# Designing a minibinder for dynein light chain

An exposed β-strand edge poses a double chemical problem: a partner has to satisfy its backbone hydrogen bonds while fitting side chains to the surface on either side. On dynein light chain from Panagrolaimus davidi, that surface mixes aromatic, aliphatic, polar and charged groups. The structures described here, and every verdict on whether binding rises, falls or holds, come from computation rather than measurement.

Target sequence: MPKLYKLSEVRDGANAMSNGAKTQMSGEKFESAVRIIFEAIKIHSYPEEREWLEMCSRIRNEMKKLYPGSWHCIAYETKFYSIVESTSGDYMTVKLDDLYIELFRSH

Starting 74-residue minibinder: ENRIYADLDAKVEIDGDNVYIIVPDLDAARILEKLLYFLKVPVKGVVKRGGKPAVVVDASKEVREKLKRIVPPN

Computed backbone of the complex, before any changes:
Amino acid sequence: MPKLYKLSEVRDGANAMSNGAKTQMSGEKFESAVRIIFEAIKIHSYPEEREWLEMCSRIRNEMKKLYPGSWHCIAYETKFYSIVESTSGDYMTVKLDDLYIELFRSH
Amino acid sequence: ENRIYADLDAKVEIDGDNVYIIVPDLDAARILEKLLYFLKVPVKGVVKRGGKPAVVVDASKEVREKLKRIVPPN
């Protein structure tokens, strides 16, 4: 069974610097993204194994419902540099042990 | 092994020896190129298709298997 995380742990992971990058969302948008990521991990990690692509798709789709635009989600376990550079304030990076999630809206 | 998955709102069109991975904008295309590099999928180029950028890769079985990490199943 893949590890699950509390909402507070997801929020803490989103506030941490990860691979040289830092979340640029704030306020209500930040909290909504944290909640969406929390629920997506919960939905797509139970009971057997993590459904990685489905998790990414849920995060993207739920964000789009609240904030229209082109949202994208990347999830990985391998340590490497952040894939996303230079965003316009619609960027979140979350580190949860060895799970990394990057979420952003393109211009 | 690199475990990386992404939903970039991509659509796939196969035409001859090429797979066209169509994304909403150039930011997504730039990210897709980086992902394909990490998956060891050579990029043939980036073209415009249906008014959107499309990253072009080989239509081989090996490449299509790797693309399952970044294109949701139908």
């Amino acid at each position: 069974m893949p590890k699950l995380y509390k909402l507070s742990e997801v929020r803490d992971g989103a506030n941490a610097m990860s691979n040289g990058a830092k979340t640029q969302m704030s306020g209500e948008k930040f909290e909504s993204a944290v909640r969406i990521i929390f629920e997506a991990i919960k939905i797509h990690s139970y009971p057997e194994e993590r459904e990685w692509l489905e998790m990414c798709s849920r995060i993207r789709n739920e964000m789009k419902k609240l904030y229209p635009g082109s949202w994208h989600c990347i999830a990985y376990e391998t340590k490497f540099y952040s894939i996303v550079e230079s965003t316009s304030g619609d960027y979140m990076t979350v580190k949860l042990d060895d799970l990394y999630i990057e979420l952003f809206r393109s211009h | 092994e690199n475990r990386i998955y992404a939903d970039l709102d991509a659509k796939v069109e196969i035409d001859g020896d090429n797979v066209y991975i169509i994304v909403p904008d150039l930011d997504a295309a730039r990210i897709l190129e980086k992902l394909l590099y990490f998956l060891k999928v050579p990029v043939k180029g980036v073209v415009k298709r249906g008014g959107k950028p499309a990253v072009v890769v080989d239509a081989s079985k090996e490449v299509r298997e790797k693309l399952k990490r970044i294109v949701p199943p139908n």

The binder's first strand pairs with the target's strand and adjoining loop at C73, A75 and E77. Its side chains reach the target's helical W52, L53, C56, S57 and R60 on one side, and I74 and Y76 on the other. The binder's first helix lies against target I83, V84 and F104.

All mutations are in the binder. Each trial is compared with the parent sequence, the best design so far, and its mutations are kept only if it improves on that parent.

## Trial 1: A6→I + A28→Q

With A6→I + A28→Q, the design is expected to be a much weaker binder. In the parent sequence, strand residue A6 rests on the target's I74, and helix residue A28 grazes its H72. The mutant has no reliable placement on the target. Both side chains grow, so crowding at either site is plausible.

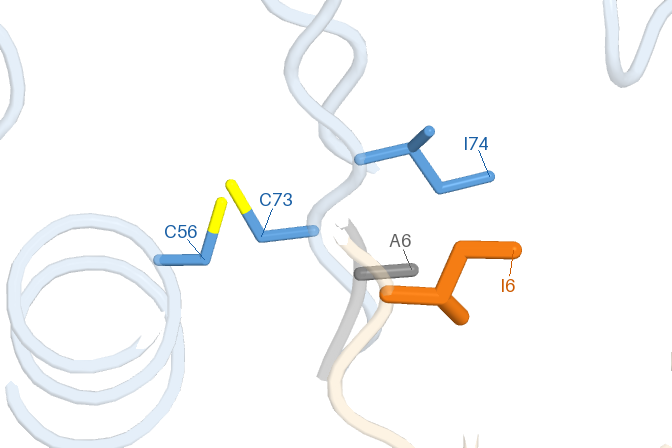
A6→I beside target C56, C73 and I74, with the old side chain gray, the new one orange and target residues blue. Throughout, dashed lines are the polar contacts of just the one model drawn; the text follows the consensus of the predictions, so the two can differ.

## Trial 2: D7→Y + P72→K

D7→Y + P72→K is expected to give a stronger binder, and becomes the parent sequence. Y7 keeps the backbone pairing with target C73 and the contacts with C56, S57 and R60, but gives up aspartate's hydrogen bond to S57 and salt bridge to R60. The binder's loop residue 72 loses its contact with target L53. Elsewhere, binder D9 gains hydrogen bonds to target S70 and H72, which may offset those losses. Neither mutation can be credited alone.

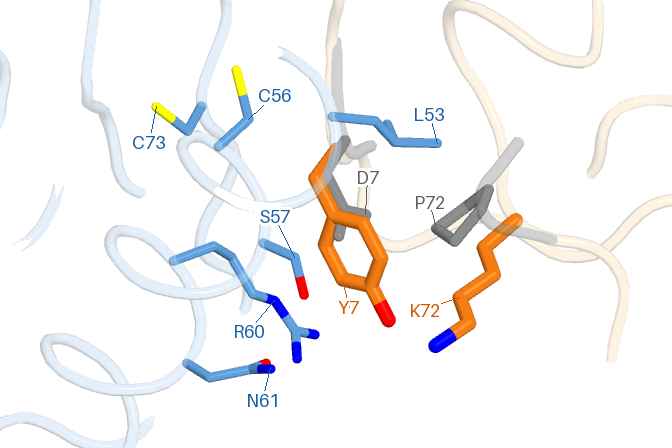
D7→Y + P72→K with target L53, C56, S57, R60 and C73.

## Trial 3: D25→N + I31→W

A much weaker binder is expected from D25→N + I31→W, and no dependable complex emerges. The parent's loop residue D25 hydrogen-bonds to target S106 and the H107 backbone, while helix residue I31 sits against target V84 and F104. Asparagine removes a charge, and tryptophan may be too large for that hydrophobic patch.

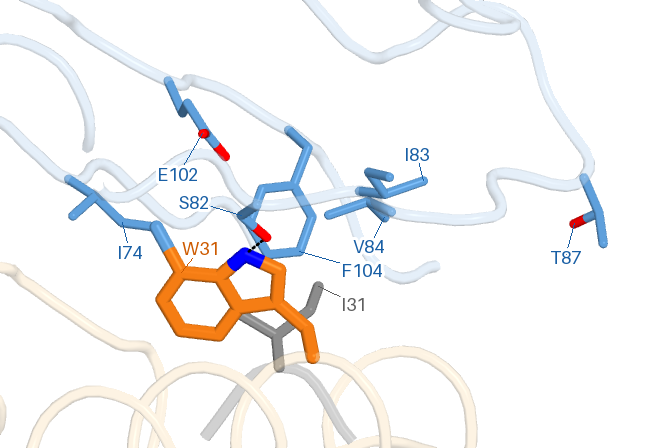
I31→W near target I83, V84 and F104.

## Trial 4: R3→F + D27→S

R3→F + D27→S is expected to bind far more weakly, with its position on the target uncertain. Binder R3 lies against the target's W52 and forms a salt bridge with E77, which phenylalanine cannot replace. Helix residue D27 only brushes target S106 and H107, making the lost positive charge the likelier cause.

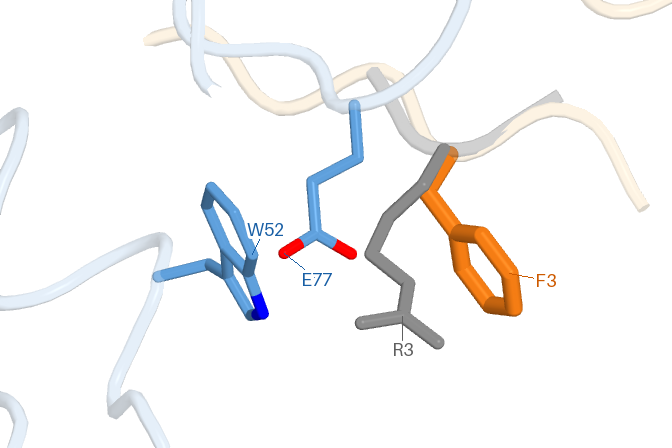
R3→F beside target W52 and E77.

## Trial 5: N2→I + L35→V

The N2→I + L35→V mutant is expected to be a much weaker binder. Loop position 2 stays at the fringe of the interface, near target T78. In the helix, L35 rests on target I74 and I83, whereas the shorter valine scarcely reaches I74. This suggests that hydrophobic character needs sufficient reach here.

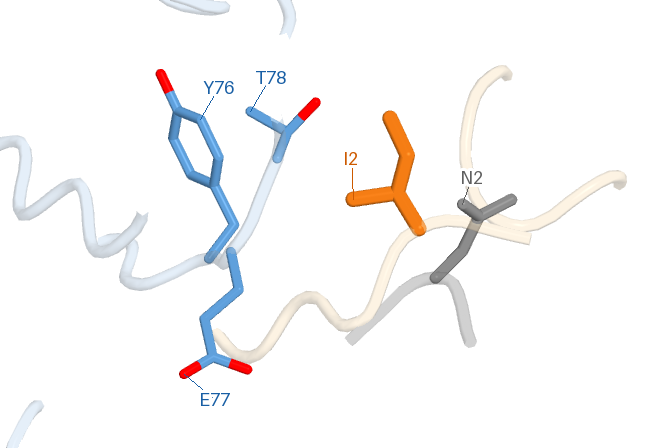
N2→I near target Y76, E77 and T78.

## Trial 6: R3→F + I4→Q

For R3→F + I4→Q, the expectation is a far weaker binder, with no clear binding arrangement. The salt bridge to target E77 is again impossible. Glutamine also puts a polar amide where strand residue I4 meets the target's I74 and Y76, a poor match for a nonpolar surface.

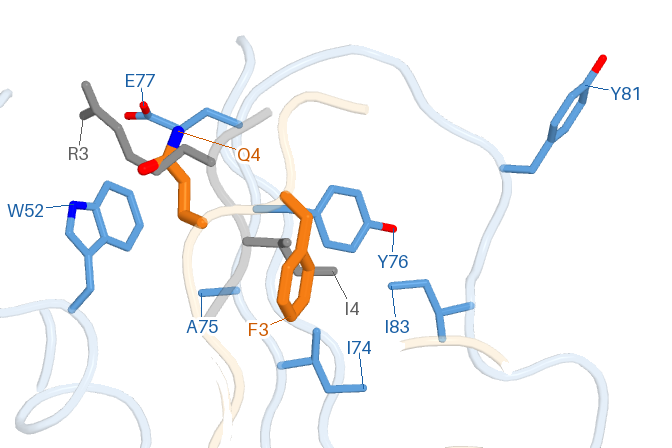
R3→F + I4→Q with target W52, I74, Y76 and E77.

## Trial 7: A28→H + F38→R

A28→H + F38→R is expected to weaken binding sharply, and the model cannot place the binder with confidence. Histidine adds a ring where A28 just reaches target H72 and S106. Arginine introduces charge where helix residue F38 covers target Y81 and I83. Either crowding or burial of that charge could be responsible.

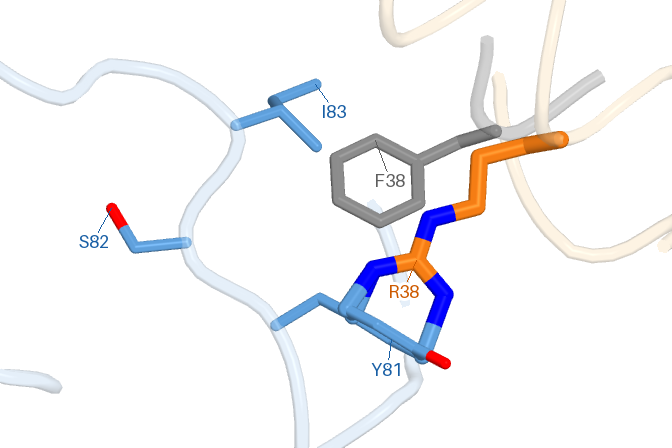
F38→R near target Y81, S82 and I83.

## Trial 8: R30→L + R69→Y

With R30→L + R69→Y, a much weaker binder is expected and the complex is poorly defined. These arginines, in the binder's first and second helices, make only glancing contact with target E85 and L53, respectively. Such slight contacts do not explain the result.

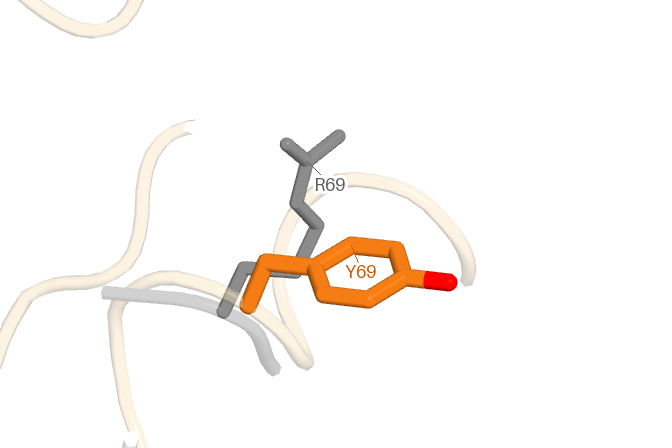
R69→Y, with no target residue close enough to be drawn.

## Trial 9: N2→T + K34→A

N2→T + K34→A is expected to make a far weaker binder, lacking a settled position. Binder N2 hardly meets target T78, but helix residue K34 lays its chain against target I83 and pairs its charge with E85. Alanine can do neither, so it is the more likely culprit.

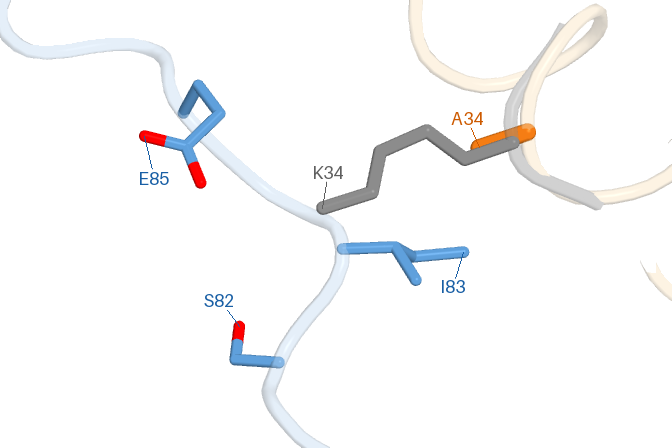
K34→A beside target S82, I83 and E85.

## Trial 10: I4→F + I31→L

Binding is expected to be much weaker with I4→F + I31→L, and no trustworthy complex is predicted. The parent's I4 contacts target I74 and Y76, and its I31 contacts V84 and F104. Both replacements remain hydrophobic, which points to shape: phenylalanine is bulkier, and leucine branches farther from the backbone.

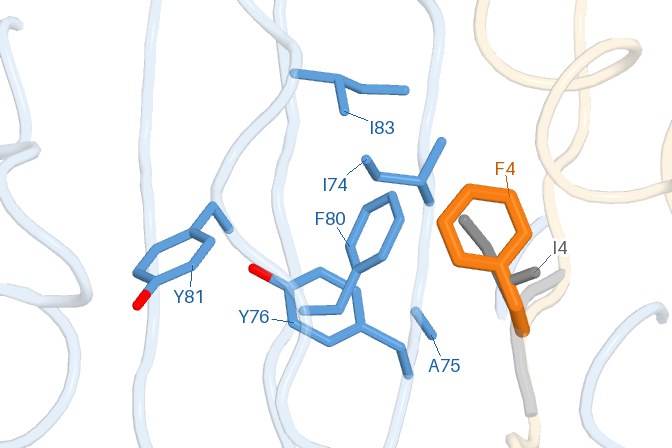
I4→F near target I74, Y76, F80 and I83.

## Trial 11: D9→G + L35→Y

The D9→G + L35→Y design is expected to be a much weaker binder, and its placement is unresolved. Glycine removes the loop carboxylate that pairs with target R60 and hydrogen-bonds to S70. Tyrosine brings a large, polar-tipped ring to leucine's place against target I74 and I83. Either change could be costly.

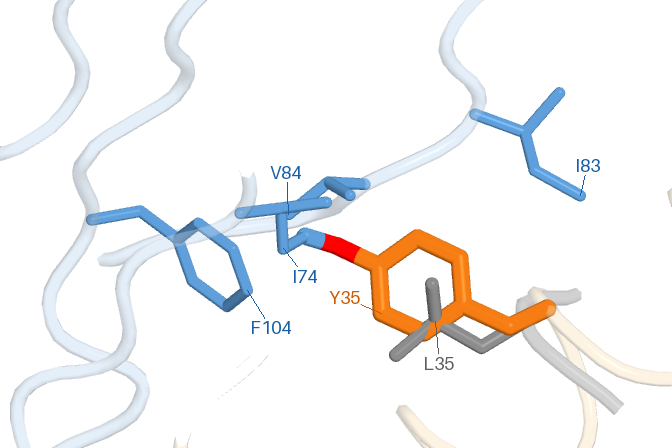
L35→Y beside target I74, I83, V84 and F104.

## Trial 12: Y5→F + I31→P

Y5→F + I31→P is expected to leave binding about the same, so the parent sequence stays. F5 retains the contact with target W52 and the backbone pairing with A75, suggesting that the hydroxyl is dispensable. P31 still meets target V84 and F104. Proline often disrupts helices, but its compact, nonpolar ring appears to be accommodated here.

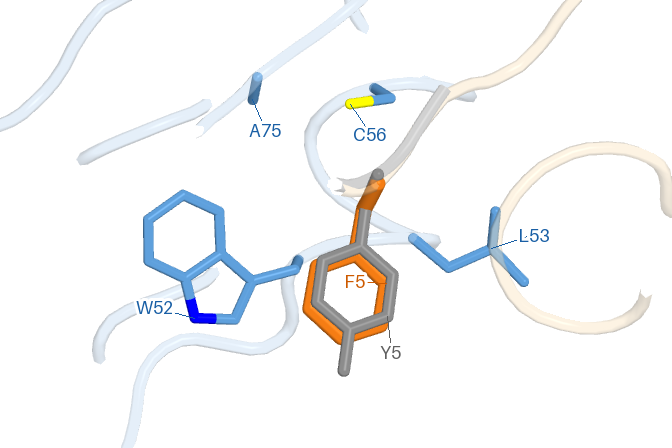
Y5→F beside target W52, L53, C56 and A75.

## Trial 13: D9→N + D25→N

A far weaker binder is expected from D9→N + D25→N, with no convincing fit to the target. Both mutations keep the size of these loop side chains while removing their charge. N9 cannot form a salt bridge with target R60, and N25 may alter the hydrogen bonds to S106 and H107. Their separate costs are unknown.

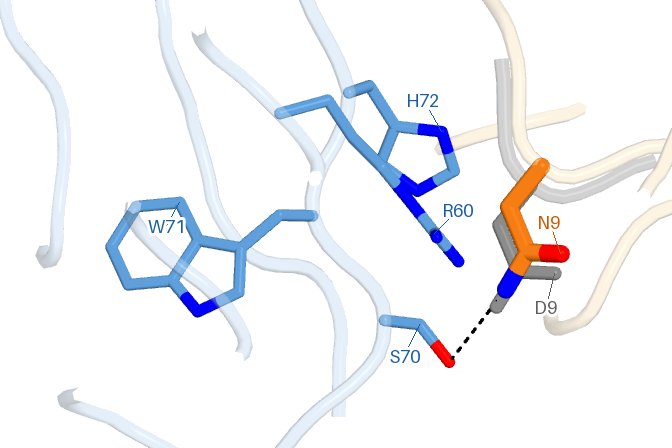
D9→N near target R60, S70 and H72.

## Trial 14: L35→V + K68→I

L35→V + K68→I is expected to produce a much weaker binder. V35 reaches target I74 but loses I83, while position 68 in the second helix loses its faint contact with target L53. Binder D25 also loses its bond to the target's H107 backbone. Both valine trials lose the I83 contact, supporting a need for leucine's length.

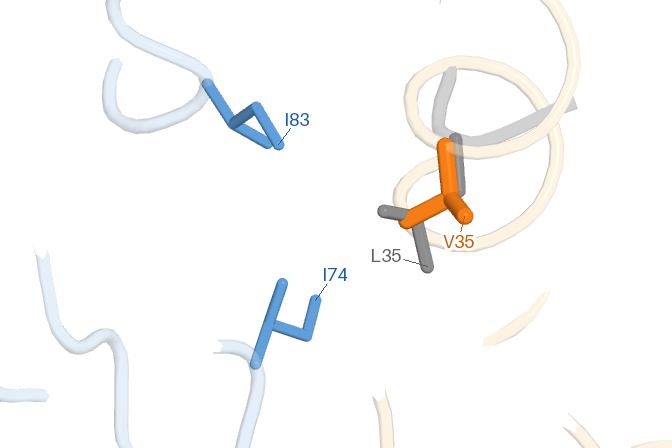
L35→V beside target I74 and I83.

## Trial 15: Y5→H + F38→K

With Y5→H + F38→K, the design is expected to bind far more weakly. H5 keeps the target's W52 and A75 contacts and adds a hydrogen bond to E77. K38 lies against target F80 and I83, while binder L35 loses I74 and D25 loses its H107 hydrogen bond. The new bond apparently cannot compensate for more polar side chains on hydrophobic surfaces.

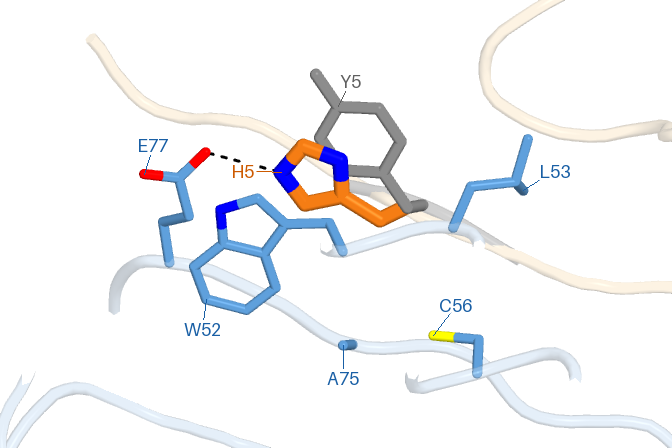
Y5→H near target W52, A75 and E77.

## Trial 16: R3→A + I31→L

The expectation for R3→A + I31→L is a much weaker binder, without a well-defined complex. Alanine lacks both the reach to cover target W52 and the charge to pair with E77. Leucine again changes the branching against target V84 and F104, though neither of its trials isolates that effect.

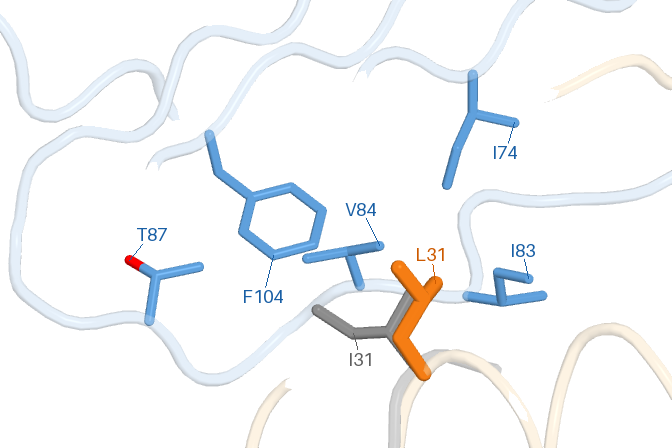
I31→L beside target I74, V84 and F104.

## Trial 17: R3→K + A28→V

R3→K + A28→V is expected to be a stronger binder and is carried forward. Unlike phenylalanine or alanine, K3 preserves the salt bridge with target E77, and it still contacts W52. V28 turns a glancing contact with target H72 into close packing, perhaps filling a space unsuited to the larger glutamine and histidine. Nearby, binder D25 trades target S106 and H107 for a hydrogen bond to S88, and D27 gains one to S86. The gain belongs to the pair of mutations.

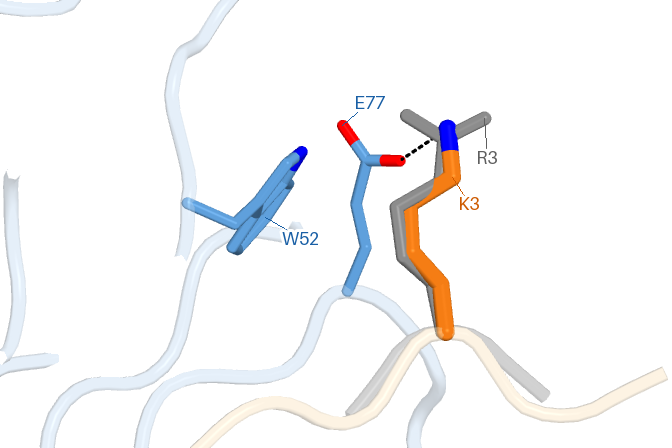
R3→K beside target W52 and E77.

## Trial 18: Y7→D + L8→I

A stronger binder is expected from Y7→D + L8→I, which becomes the parent sequence. Restoring aspartate recovers the hydrogen bond to target S57 and the salt bridge with R60. Loop residue I8 keeps target H72 and adds I74, and binder K72 now hydrogen-bonds to target S57. Tyrosine thus seems tolerated rather than required, although the contribution of each mutation remains open.

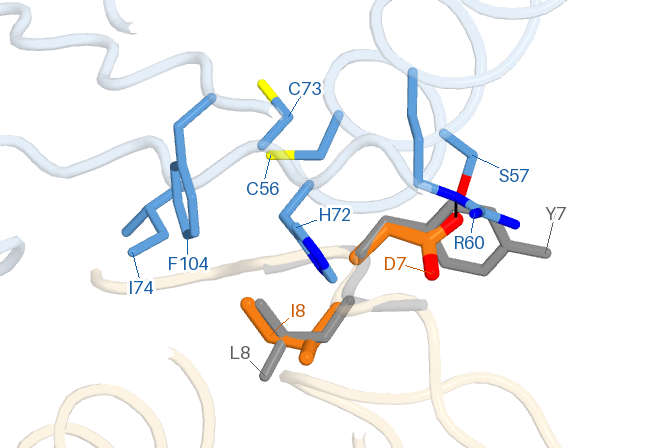
Y7→D + L8→I with target S57, R60, H72 and I74.

## Trial 19: I4→L + F38→L

I4→L + F38→L is expected to be an equally strong binder, or nearly so, and is not kept. L4 retains target Y76 but loses I83, while position 38 shifts from target F80 to Y81 and I83. Binder D25 loses its bond to target S88. Exchanging one hydrophobic contact for another may explain the even result.

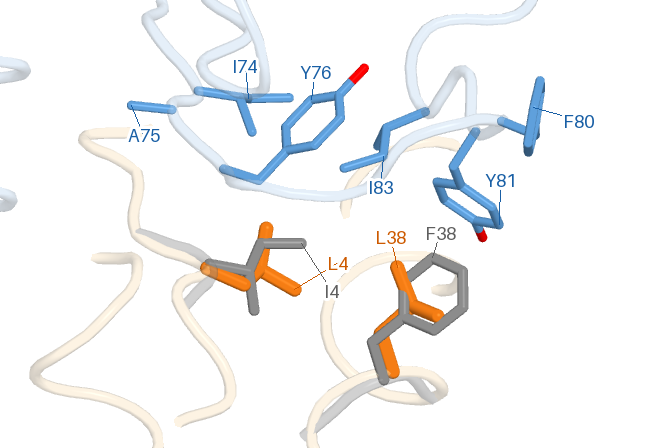
I4→L + F38→L with target Y76, F80, Y81 and I83.

## The final design

The best design comes from trial 18 and is expected to be a much stronger binder than the start, with a confidently modelled interface. It carries R3→K + L8→I + A28→V + P72→K, with position 7 back at aspartate.

Final sequence: ENKIYADIDAKVEIDGDNVYIIVPDLDVARILEKLLYFLKVPVKGVVKRGGKPAVVVDASKEVREKLKRIVKPN

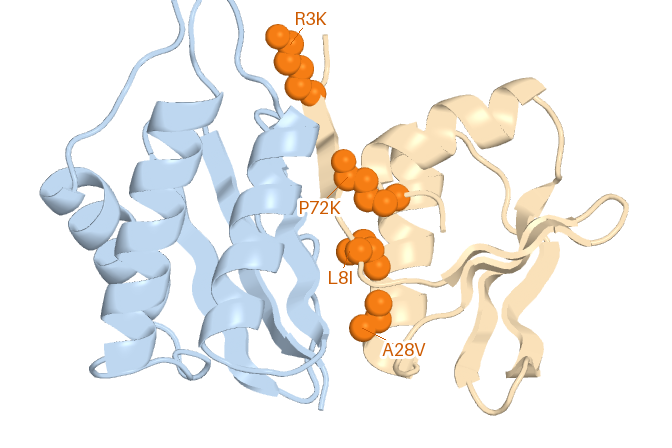
The final complex, with the target pale blue, the binder pale orange and side chains that differ from the start as orange spheres.

## What this target wants from a binder

The predictions favor a strand paired with the target's C73, A75 and E77, with side chains matched to each flank. Since mutations came in pairs, individual preferences are inferences. Binder position 3 favors lysine or arginine near target E77, although that salt bridge is absent from the final model. Position 5 suits tyrosine or phenylalanine against target W52, and aspartates at 7 and 9 complement target R60.

Across the hydrophobic surface, the predictions favor isoleucine or leucine at binder position 4, alanine at 6 and isoleucine at 8, around target I74 and Y76. In the helix, they favor valine at 28 against target H72, isoleucine or proline at 31 against V84 and F104, leucine at 35 spanning I74 and I83, and phenylalanine or leucine at 38. At the polar rim, binder K34 pairs with target E85, while D25 and D27 reach target S88 and S86.

The predictions argue against removing charge at binder positions 3, 9, 25 or 34, adding it at 38, or shortening L35. Large side chains at 6, 28, 31 and 35 also look risky, as do glutamine or phenylalanine at 4 and leucine at 31.